The target is an NADPH-dependent FMN reductase-like domain-containing protein from Lactobacillaceae, or possibly one domain of it. The site spans helices, strands and loops, mixing hydrophobic side chains with polar groups and several lysines.

Target sequence: MKYLFINASANPGGTTANLAGQLLKGKDYETFNLADYHIYPLGQENTSNDQFNELCGQVRKADVLIIGTPVYWSSMSAYMKIMIDRMTNVMGENNPFSGKNLYLIIDGSAPQDTIPHVKHVWEHVSRRFNMNFKKTVTNV

The binder is a nanobody, with the starting sequence: QVQLVETGGGLVQPGGSLRLSCAASGFTLGLFDFGWARQVPGKGLEWVSRISSSGNTYYQDSVKGRFTISRDNAKSTVYLQMNSLKPEDTAVYYCAKLDDDDFDPEILWGQGTQVTVSS

Structure prediction before any mutation:
């Protein structure tokens, strides 16, 4: 099994990464910190330095995706939302997400409805992109 | 050091109640599923109840309506509330951190706590 942790925290070395490390204890895994890359919002990706294709390259190599976000203002991080919007660009043929097992980490739970909201977003994305949504985990 | 420690066992009369606690340390409890299993002396281990990381619960038929599993992720503790206890509930009760298909193939067991239901 090849594991990829996609970190949507503004702090690559923070709590979200620590939770991923606990879940993946004893496994070799690759990390893609969204905050370290230039991934522009949908509609603004027409620059030569956009790096969404680098993310897709790493996703293609993986069997299991662990995607983590802290709770920012009662929702997923903007890094996670930008990535989801940009997945539109690979929606058709050669979808790199197809067939992947997906685990969602939500770091935090306030307000109480944030966890089910972010989970529901990824359930919809998973159906659209033919991913196997396995579970959502949290530290609270 | 990663461990599970059960407390709350003891001697109780038929019809009585006990609350078992399972304190987790060395890891974030909210990431994992948990269960309670019991072992009657001279018999095999049987699953009693399970709680998922998202809070969904499952019960063996013989304890449904009498036992309630719960978790408090902030306190790193899993509970088993046992009501209307019967002599046949007498066993050593173990808390377990459950396997996940893609990650950890091994269950982490606690030390067990004795529950004795007798007149």
């Amino acid at each position: 099994m090849k594991y990829l942790f996609i970190n949507a925290s503004a702090n690559p070395g923070g709590t979200t990464a620590n939770l991923a490390g606990q879940l993946l204890k004893g496994k070799d895994y690759e990390t893609f910190n969204l905050a370290d890359y230039h991934i522009y919002p949908l509609g603004q990706e027409n620059t030569s330095n956009d790096q969404f294709n680098e993310l897709c390259g790493q996703v293609r190599k993986a069997d299991v995706l662990i995607i983590g976000t802290p709770v920012y203002w009662s929702s997923m991080s903007a890094y996670m939302k930008i990535m989801i919007d940009r997945m539109t660009n690979v929606m058709g043929e050669n979808n790199p997400f197809s067939g992947k097992n997906l685990y969602l980490i939500i770091d935090g739970s306030a307000p109480q409805d944030t966890i089910p909201h972010v989970k529901h977003v990824w359930e919809h994305v998973s159906r659209r992109f033919n991913m196997n949504f396995k579970k959502t985990v949290t530290n609270v | 050091q990663v461990q599970l420690v059960e407390t709350g066992g003891g001697l109780v009369q038929p019809g009585g109640s006990l609350r078992l606690s399972c304190a987790a340390s060395g890891f974030t409890l909210g990431l994992f599923d948990f269960g309670w299993a019991r072992q009657v002396p001279g018999k095999g281990l049987e699953w009693v109840s399970r709680i998922s990381s998202s809070g969904n619960t499952y019960y063996q038929d013989s304890v449904k309506g009498r036992f309630t599993i719960s978790r408090d992720n902030a306190k790193s503790t899993v509970y088993l509330q046992m009501n209307s206890l019967k002599p046949e509930d007498t066993a050593v009760y173990y808390c377990a951190k459950l396997d996940d298909d893609d990650f950890d193939p091994e269950i982490l067991w606690g030390q067990g706590t004795q529950v004795t239901v007798s007149s």

Numbering is sequential along each chain. All structures and binding changes here are computed, with none measured in the laboratory. Each round makes one or two replacements in the parent sequence, the best binder so far, and is judged against it.

Round 1 makes S53K in CDR2, where serine grazes target K135, T136 and V137. Once it is introduced, the nanobody is predicted to be a much weaker binder. No reliable pose emerges, but lysine may be too long for this spot, and target K135 could repel its charge.

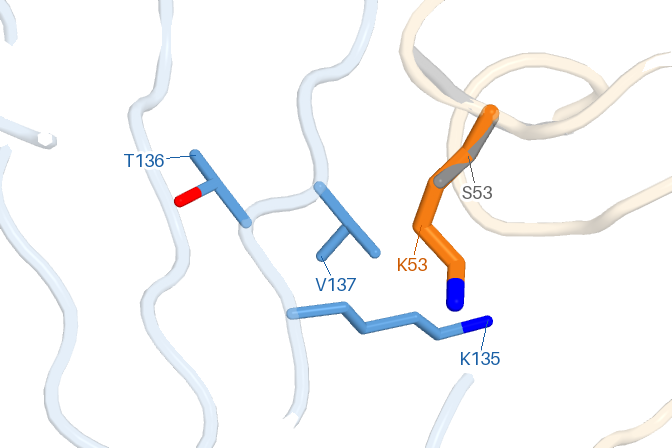
S53K overlaid on the parent's pose near target K135, T136 and V137, with the old side chain gray, the new one orange and the target blue. Here and below, any dashes link polar atoms that lie close in one sampled model; the text follows the consensus of the predictions, so the two can differ.

Round 2 makes D102G in CDR3. The aspartate rests against target V64 and Y103 and hydrogen-bonds to N101, Y103 and, through backbone, Y3. Our calculations indicate that glycine disfavors complex formation. Its placement is uncertain, though removing the side chain presumably costs the bonds to N101 and Y103.

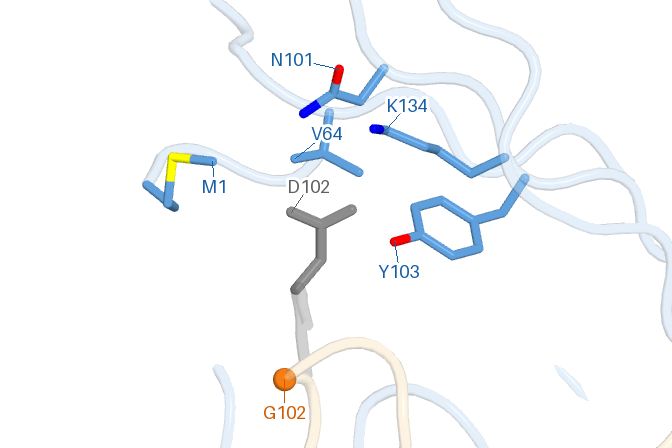
D102G beside target V64, N101 and Y103.

Round 3 pairs S53T with D104G in CDR3. The serine skims target K135 to V137, while the aspartate has no steady partner. Predicted affinity turns out much higher, and both replacements enter the parent sequence. T53 packs against target K135 and V137 and hydrogen-bonds to the backbone of T136, while G104 only brushes target K27. Threonine plausibly suits this strand by adding a methyl group while keeping a hydroxyl, but the credit cannot be divided between the two changes.

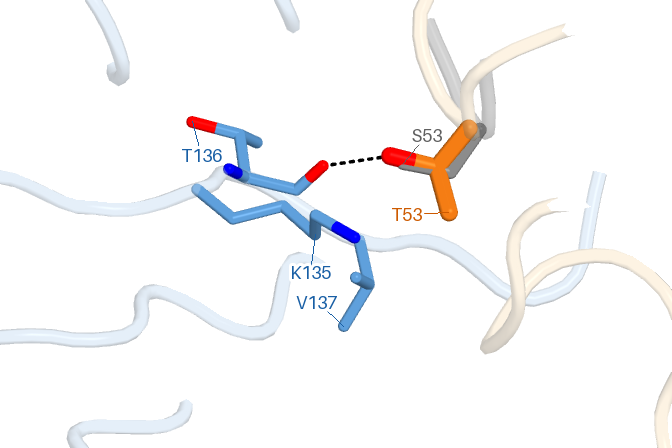
S53T beside target K135, T136 and V137.

Round 4 makes D99P at a CDR3 position with no lasting target contact. The computed verdict is improved binding, and proline is carried forward. It has no steady contact either, and binder F103 loses its backbone hydrogen bond to target K27, so the contacts do not explain the gain. Proline may restrict the loop to a useful shape.

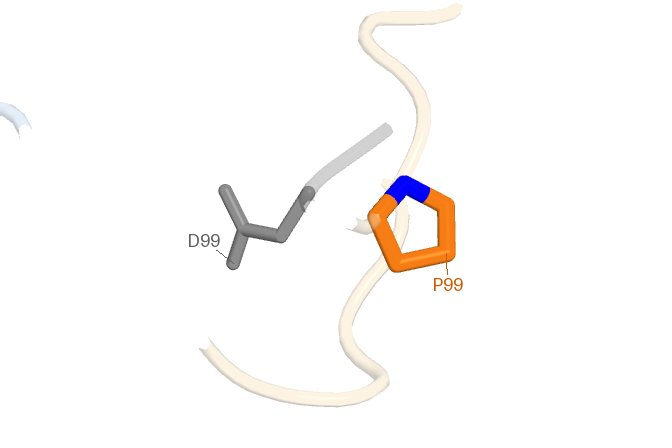
D99P, with no target residue close enough to draw.

Round 5 combines D33S in CDR1 with D102I. D33 forms a salt bridge with target K135, and D102 hydrogen-bonds to target N101 and Y103. With both introduced, the nanobody is expected to bind far more weakly, and it has no dependable pose. Losing two carboxylates with polar partners is a likely cause, although neither loss is isolated here.

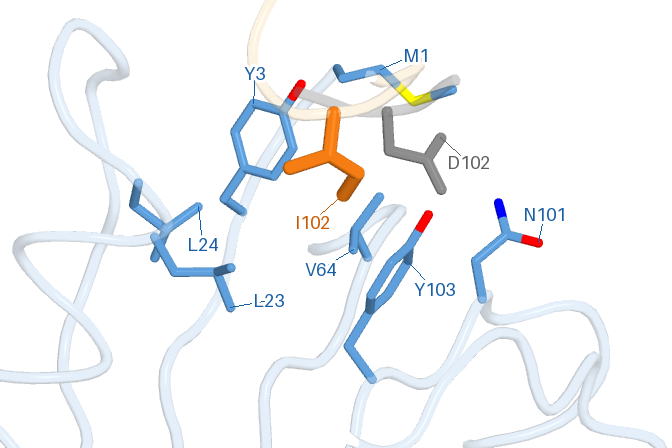
D102I near target Y3, V64, N101 and Y103.

Round 6 makes T28S in CDR1. The threonine lies against target L19 and N139 and makes backbone and side-chain hydrogen bonds with Q22. The calculations indicate that serine disfavors complex formation. The bonds to Q22 survive, but the packing disappears, as does a hydrogen bond from binder framework residue N73 to the backbone of target V140. Threonine's methyl group appears to supply a fit that the hydroxyl alone cannot.

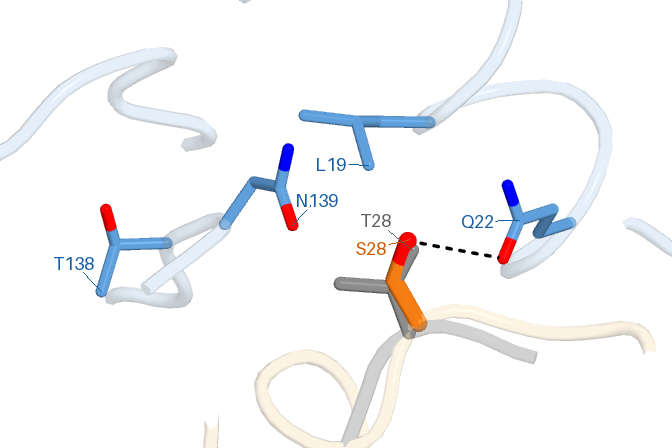
T28S beside target L19, Q22 and N139.

Round 7 makes F27T, replacing a CDR1 phenylalanine that only brushes target Q22. Modelled affinity turns out lower. Threonine makes the same glancing contact, so the interface offers no explanation. The aromatic ring may help support the binder's own loop.

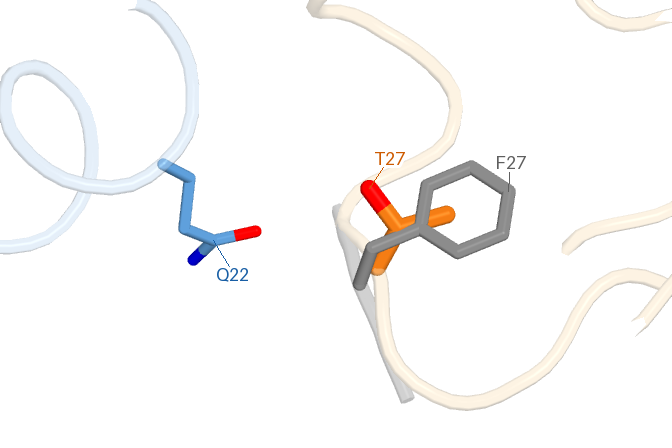
F27T beside target Q22.

Round 8 makes L31D in CDR1, where leucine nestles against target L19, Q22 and V137. The predicted verdict is sharply reduced binding. The complex cannot be placed with confidence, but a charged carboxylate would probably be costly to bury between a leucine and a valine.

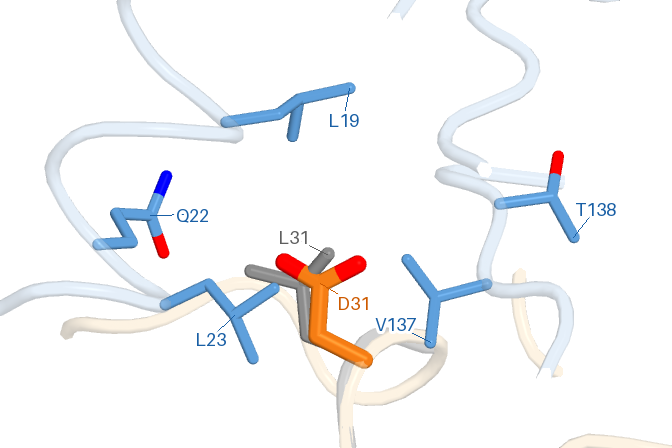
L31D overlaid on the parent's pose near target L19, Q22 and V137.

Round 9 makes T53W, replacing the threonine that packs against target K135 and V137 and bonds to the T136 backbone. Once tryptophan is introduced, the nanobody becomes a much weaker binder in the prediction, with no trustworthy pose. Together with the lysine result, this suggests that there is room beside the strand only for a small side chain.

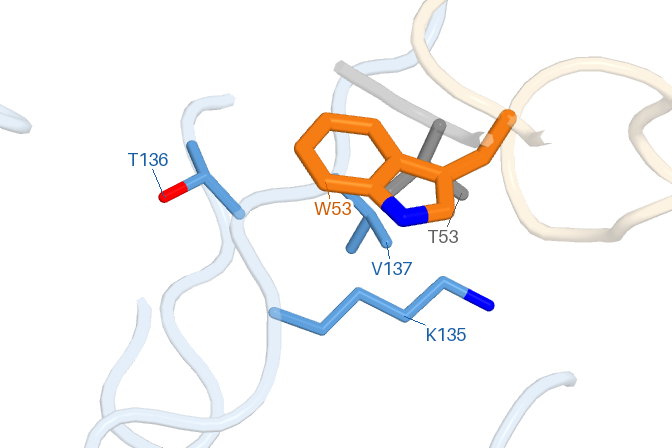
T53W beside target K135, T136 and V137.

Round 10 makes D102W, replacing the aspartate that hydrogen-bonds to target N101 and Y103. Our calculations indicate that this strongly disfavors complex formation. Tryptophan spreads across target M1, V64, N101, Y103 and K134 and keeps the backbone bond with Y3, but the bonds to N101 and Y103 are gone. Since glycine also falls short, the position seems to need aspartate's polar interactions, for which broader packing is no substitute.

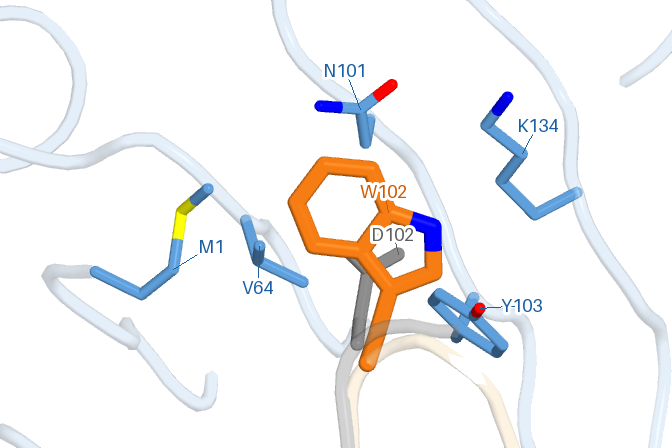
D102W among target M1, V64, N101, Y103 and K134.

Round 11 joins G30S in CDR1 with G104D, which restores the starting aspartate. G30 lightly touches target V137 and T138, and G104 now has no steady contact. Computed affinity turns out much lower. S30 gains a hydrogen bond to the backbone of target T138, but binder T28 loses its packing with target L19 and N139, and binder L31 also slips off L19. Serine may displace CDR1, or aspartate may undo a benefit from round 3. The pair does not separate these possibilities.

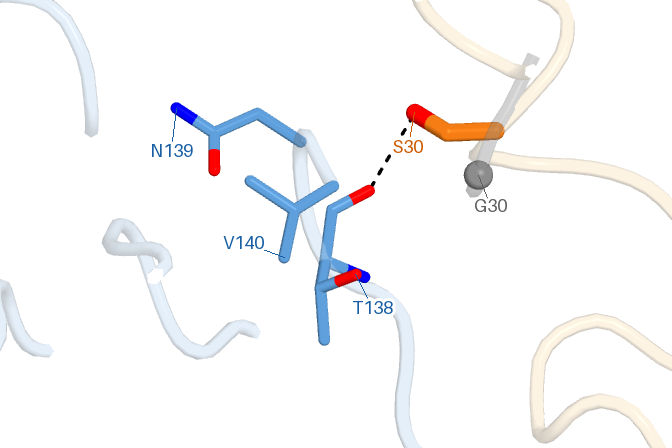
G30S beside target T138, N139 and V140.

Round 12 combines L31Y with D100W in CDR3. L31 contacts target L19, Q22 and V137. D100 packs against and hydrogen-bonds to target Y103, and in this parent sequence it also forms a salt bridge with K135. The modelled verdict is greatly reduced binding, without a reliable pose. Either large ring could crowd the interface, and tryptophan cannot supply the salt bridge.

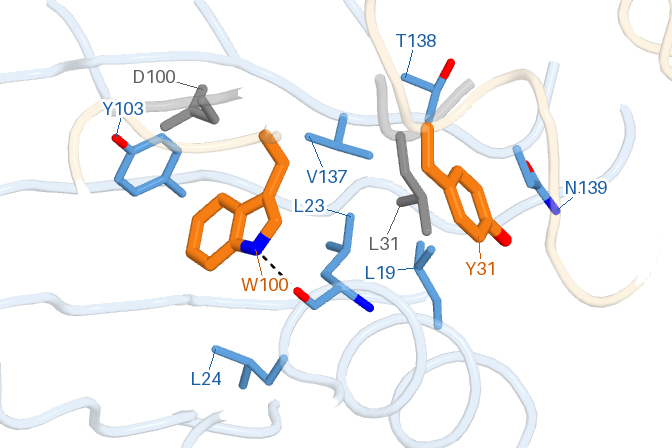
L31Y and D100W with target L19, L23, Y103 and V137.

Round 13 makes T28L, replacing the threonine that bonds to target Q22 and packs against L19 and N139. With leucine in place, the nanobody is predicted to bind far more weakly, and its position is unresolved. Leucine is larger and lacks a hydroxyl. Read alongside serine, it suggests that this spot needs both compact packing and a hydrogen bond.

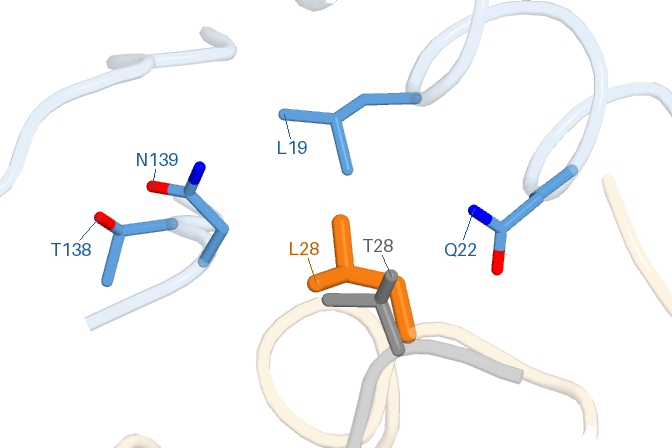
T28L overlaid on the parent's pose near target L19, Q22 and N139.

Round 14 makes L31H at the leucine facing target L19, Q22 and V137. The calculations indicate that histidine strongly disfavors complex formation. They give no firm geometry, but a flat, polar ring probably matches this largely aliphatic patch poorly.

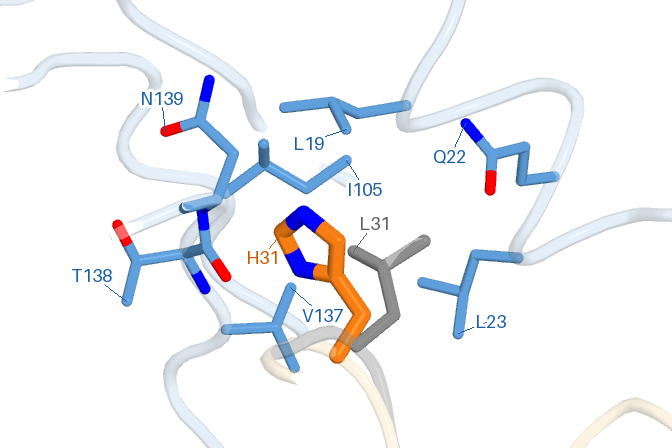
L31H overlaid on the parent's pose near target L19, Q22, L23 and V137.

Round 15 pairs T28L with F103W in CDR3. T28 contacts target L19, Q22 and N139, while F103 sits among target Y3, L23, L24 and Y103. Predicted affinity turns out much lower, and no convincing pose is found. Tryptophan may overfill the hydrophobic cluster, but T28L is very damaging alone, so the effect of F103W remains unknown.

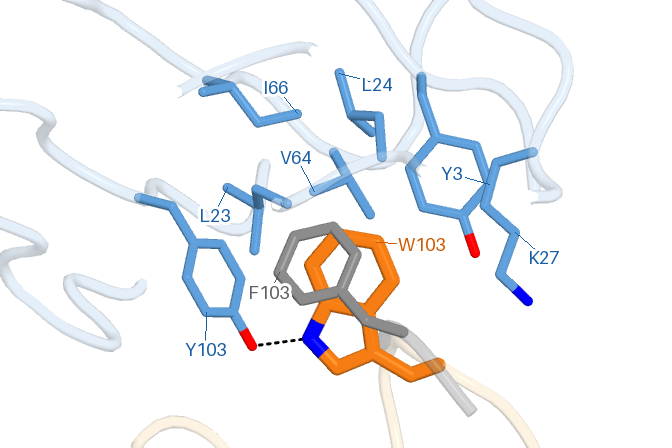
F103W among target Y3, L23, L24 and Y103.

Round 16 makes L31Y by itself, again replacing the leucine against target L19, Q22 and V137. The computed verdict is greatly reduced binding, with the pose left uncertain. Tyrosine is therefore harmful even without D100W. Aspartate, histidine and tyrosine all fare badly, which suggests that the patch selects for leucine's shape as well as its nonpolar character.

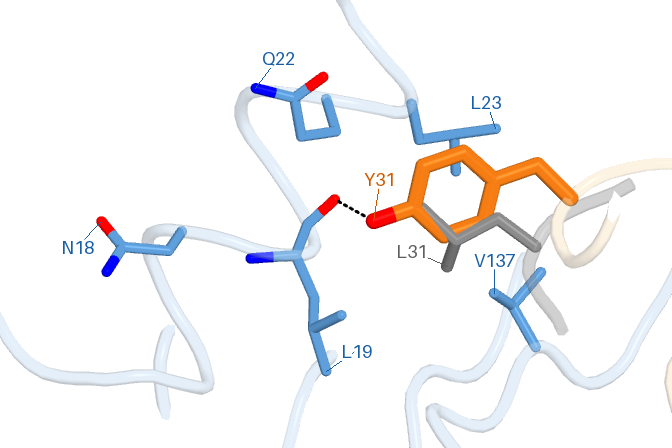
L31Y near target L19, Q22, L23 and V137.

Round 17 makes S54E in CDR2, where serine only just reaches target K119 and T136. Once glutamate is introduced, the nanobody is predicted to be a tighter binder, and the replacement is kept. E54 forms a salt bridge with target K119, packs against K135 and T136, and hydrogen-bonds to the T136 backbone. Binder T53 gives up its packing with target K135, but glutamate's reach and charge apparently more than compensate.

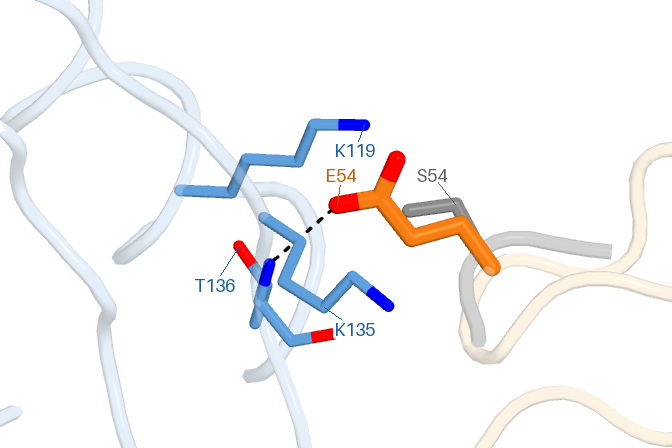
S54E beside target K119, K135 and T136.

The best design overall carries S53T, S54E, D99P and D104G. It is predicted to bind far better than the start, with a confidently modelled interface.

Final sequence: QVQLVETGGGLVQPGGSLRLSCAASGFTLGLFDFGWARQVPGKGLEWVSRISTEGNTYYQDSVKGRFTISRDNAKSTVYLQMNSLKPEDTAVYYCAKLPDDDFGPEILWGQGTQVTVSS

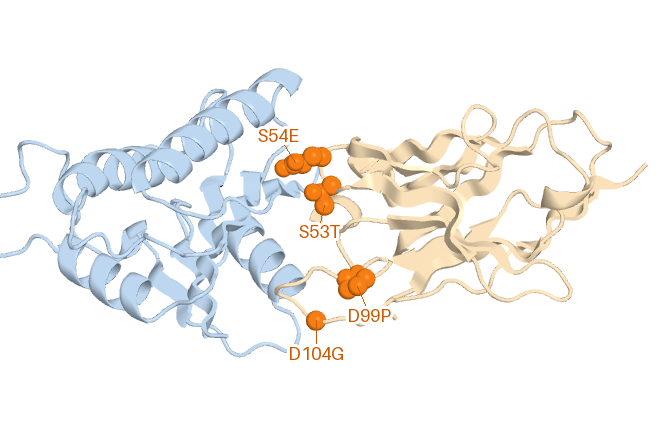
The final complex, with the target pale blue, the binder pale orange and side chains that differ from the start as orange spheres.

Against this target, the predictions favor closely fitted nonpolar side chains flanked by acidic ones. In CDR1, they favor threonine at 28 and leucine at 31 against target L19 and Q22, with phenylalanine retained at 27. Binder F32 and F103 cover the hydrophobic surface around target L23, and binder N73 holds target V140, although none of these three is tested alone.

In CDR2, the predictions favor a small residue such as threonine at 53 and glutamate at 54, which reaches target K119. Binder D33 and D100 pair with target K135, and aspartate is preferred at binder position 102, where it bonds to target N101 and Y103. The favored loops also carry G30, P99 and G104 despite little direct contact, with only the proline judged in isolation. The predictions argue against bulk at 53, charged or aromatic residues at 31, shrinking or enlarging T28, and trading the hydrogen bonds of D102 for a larger contact surface.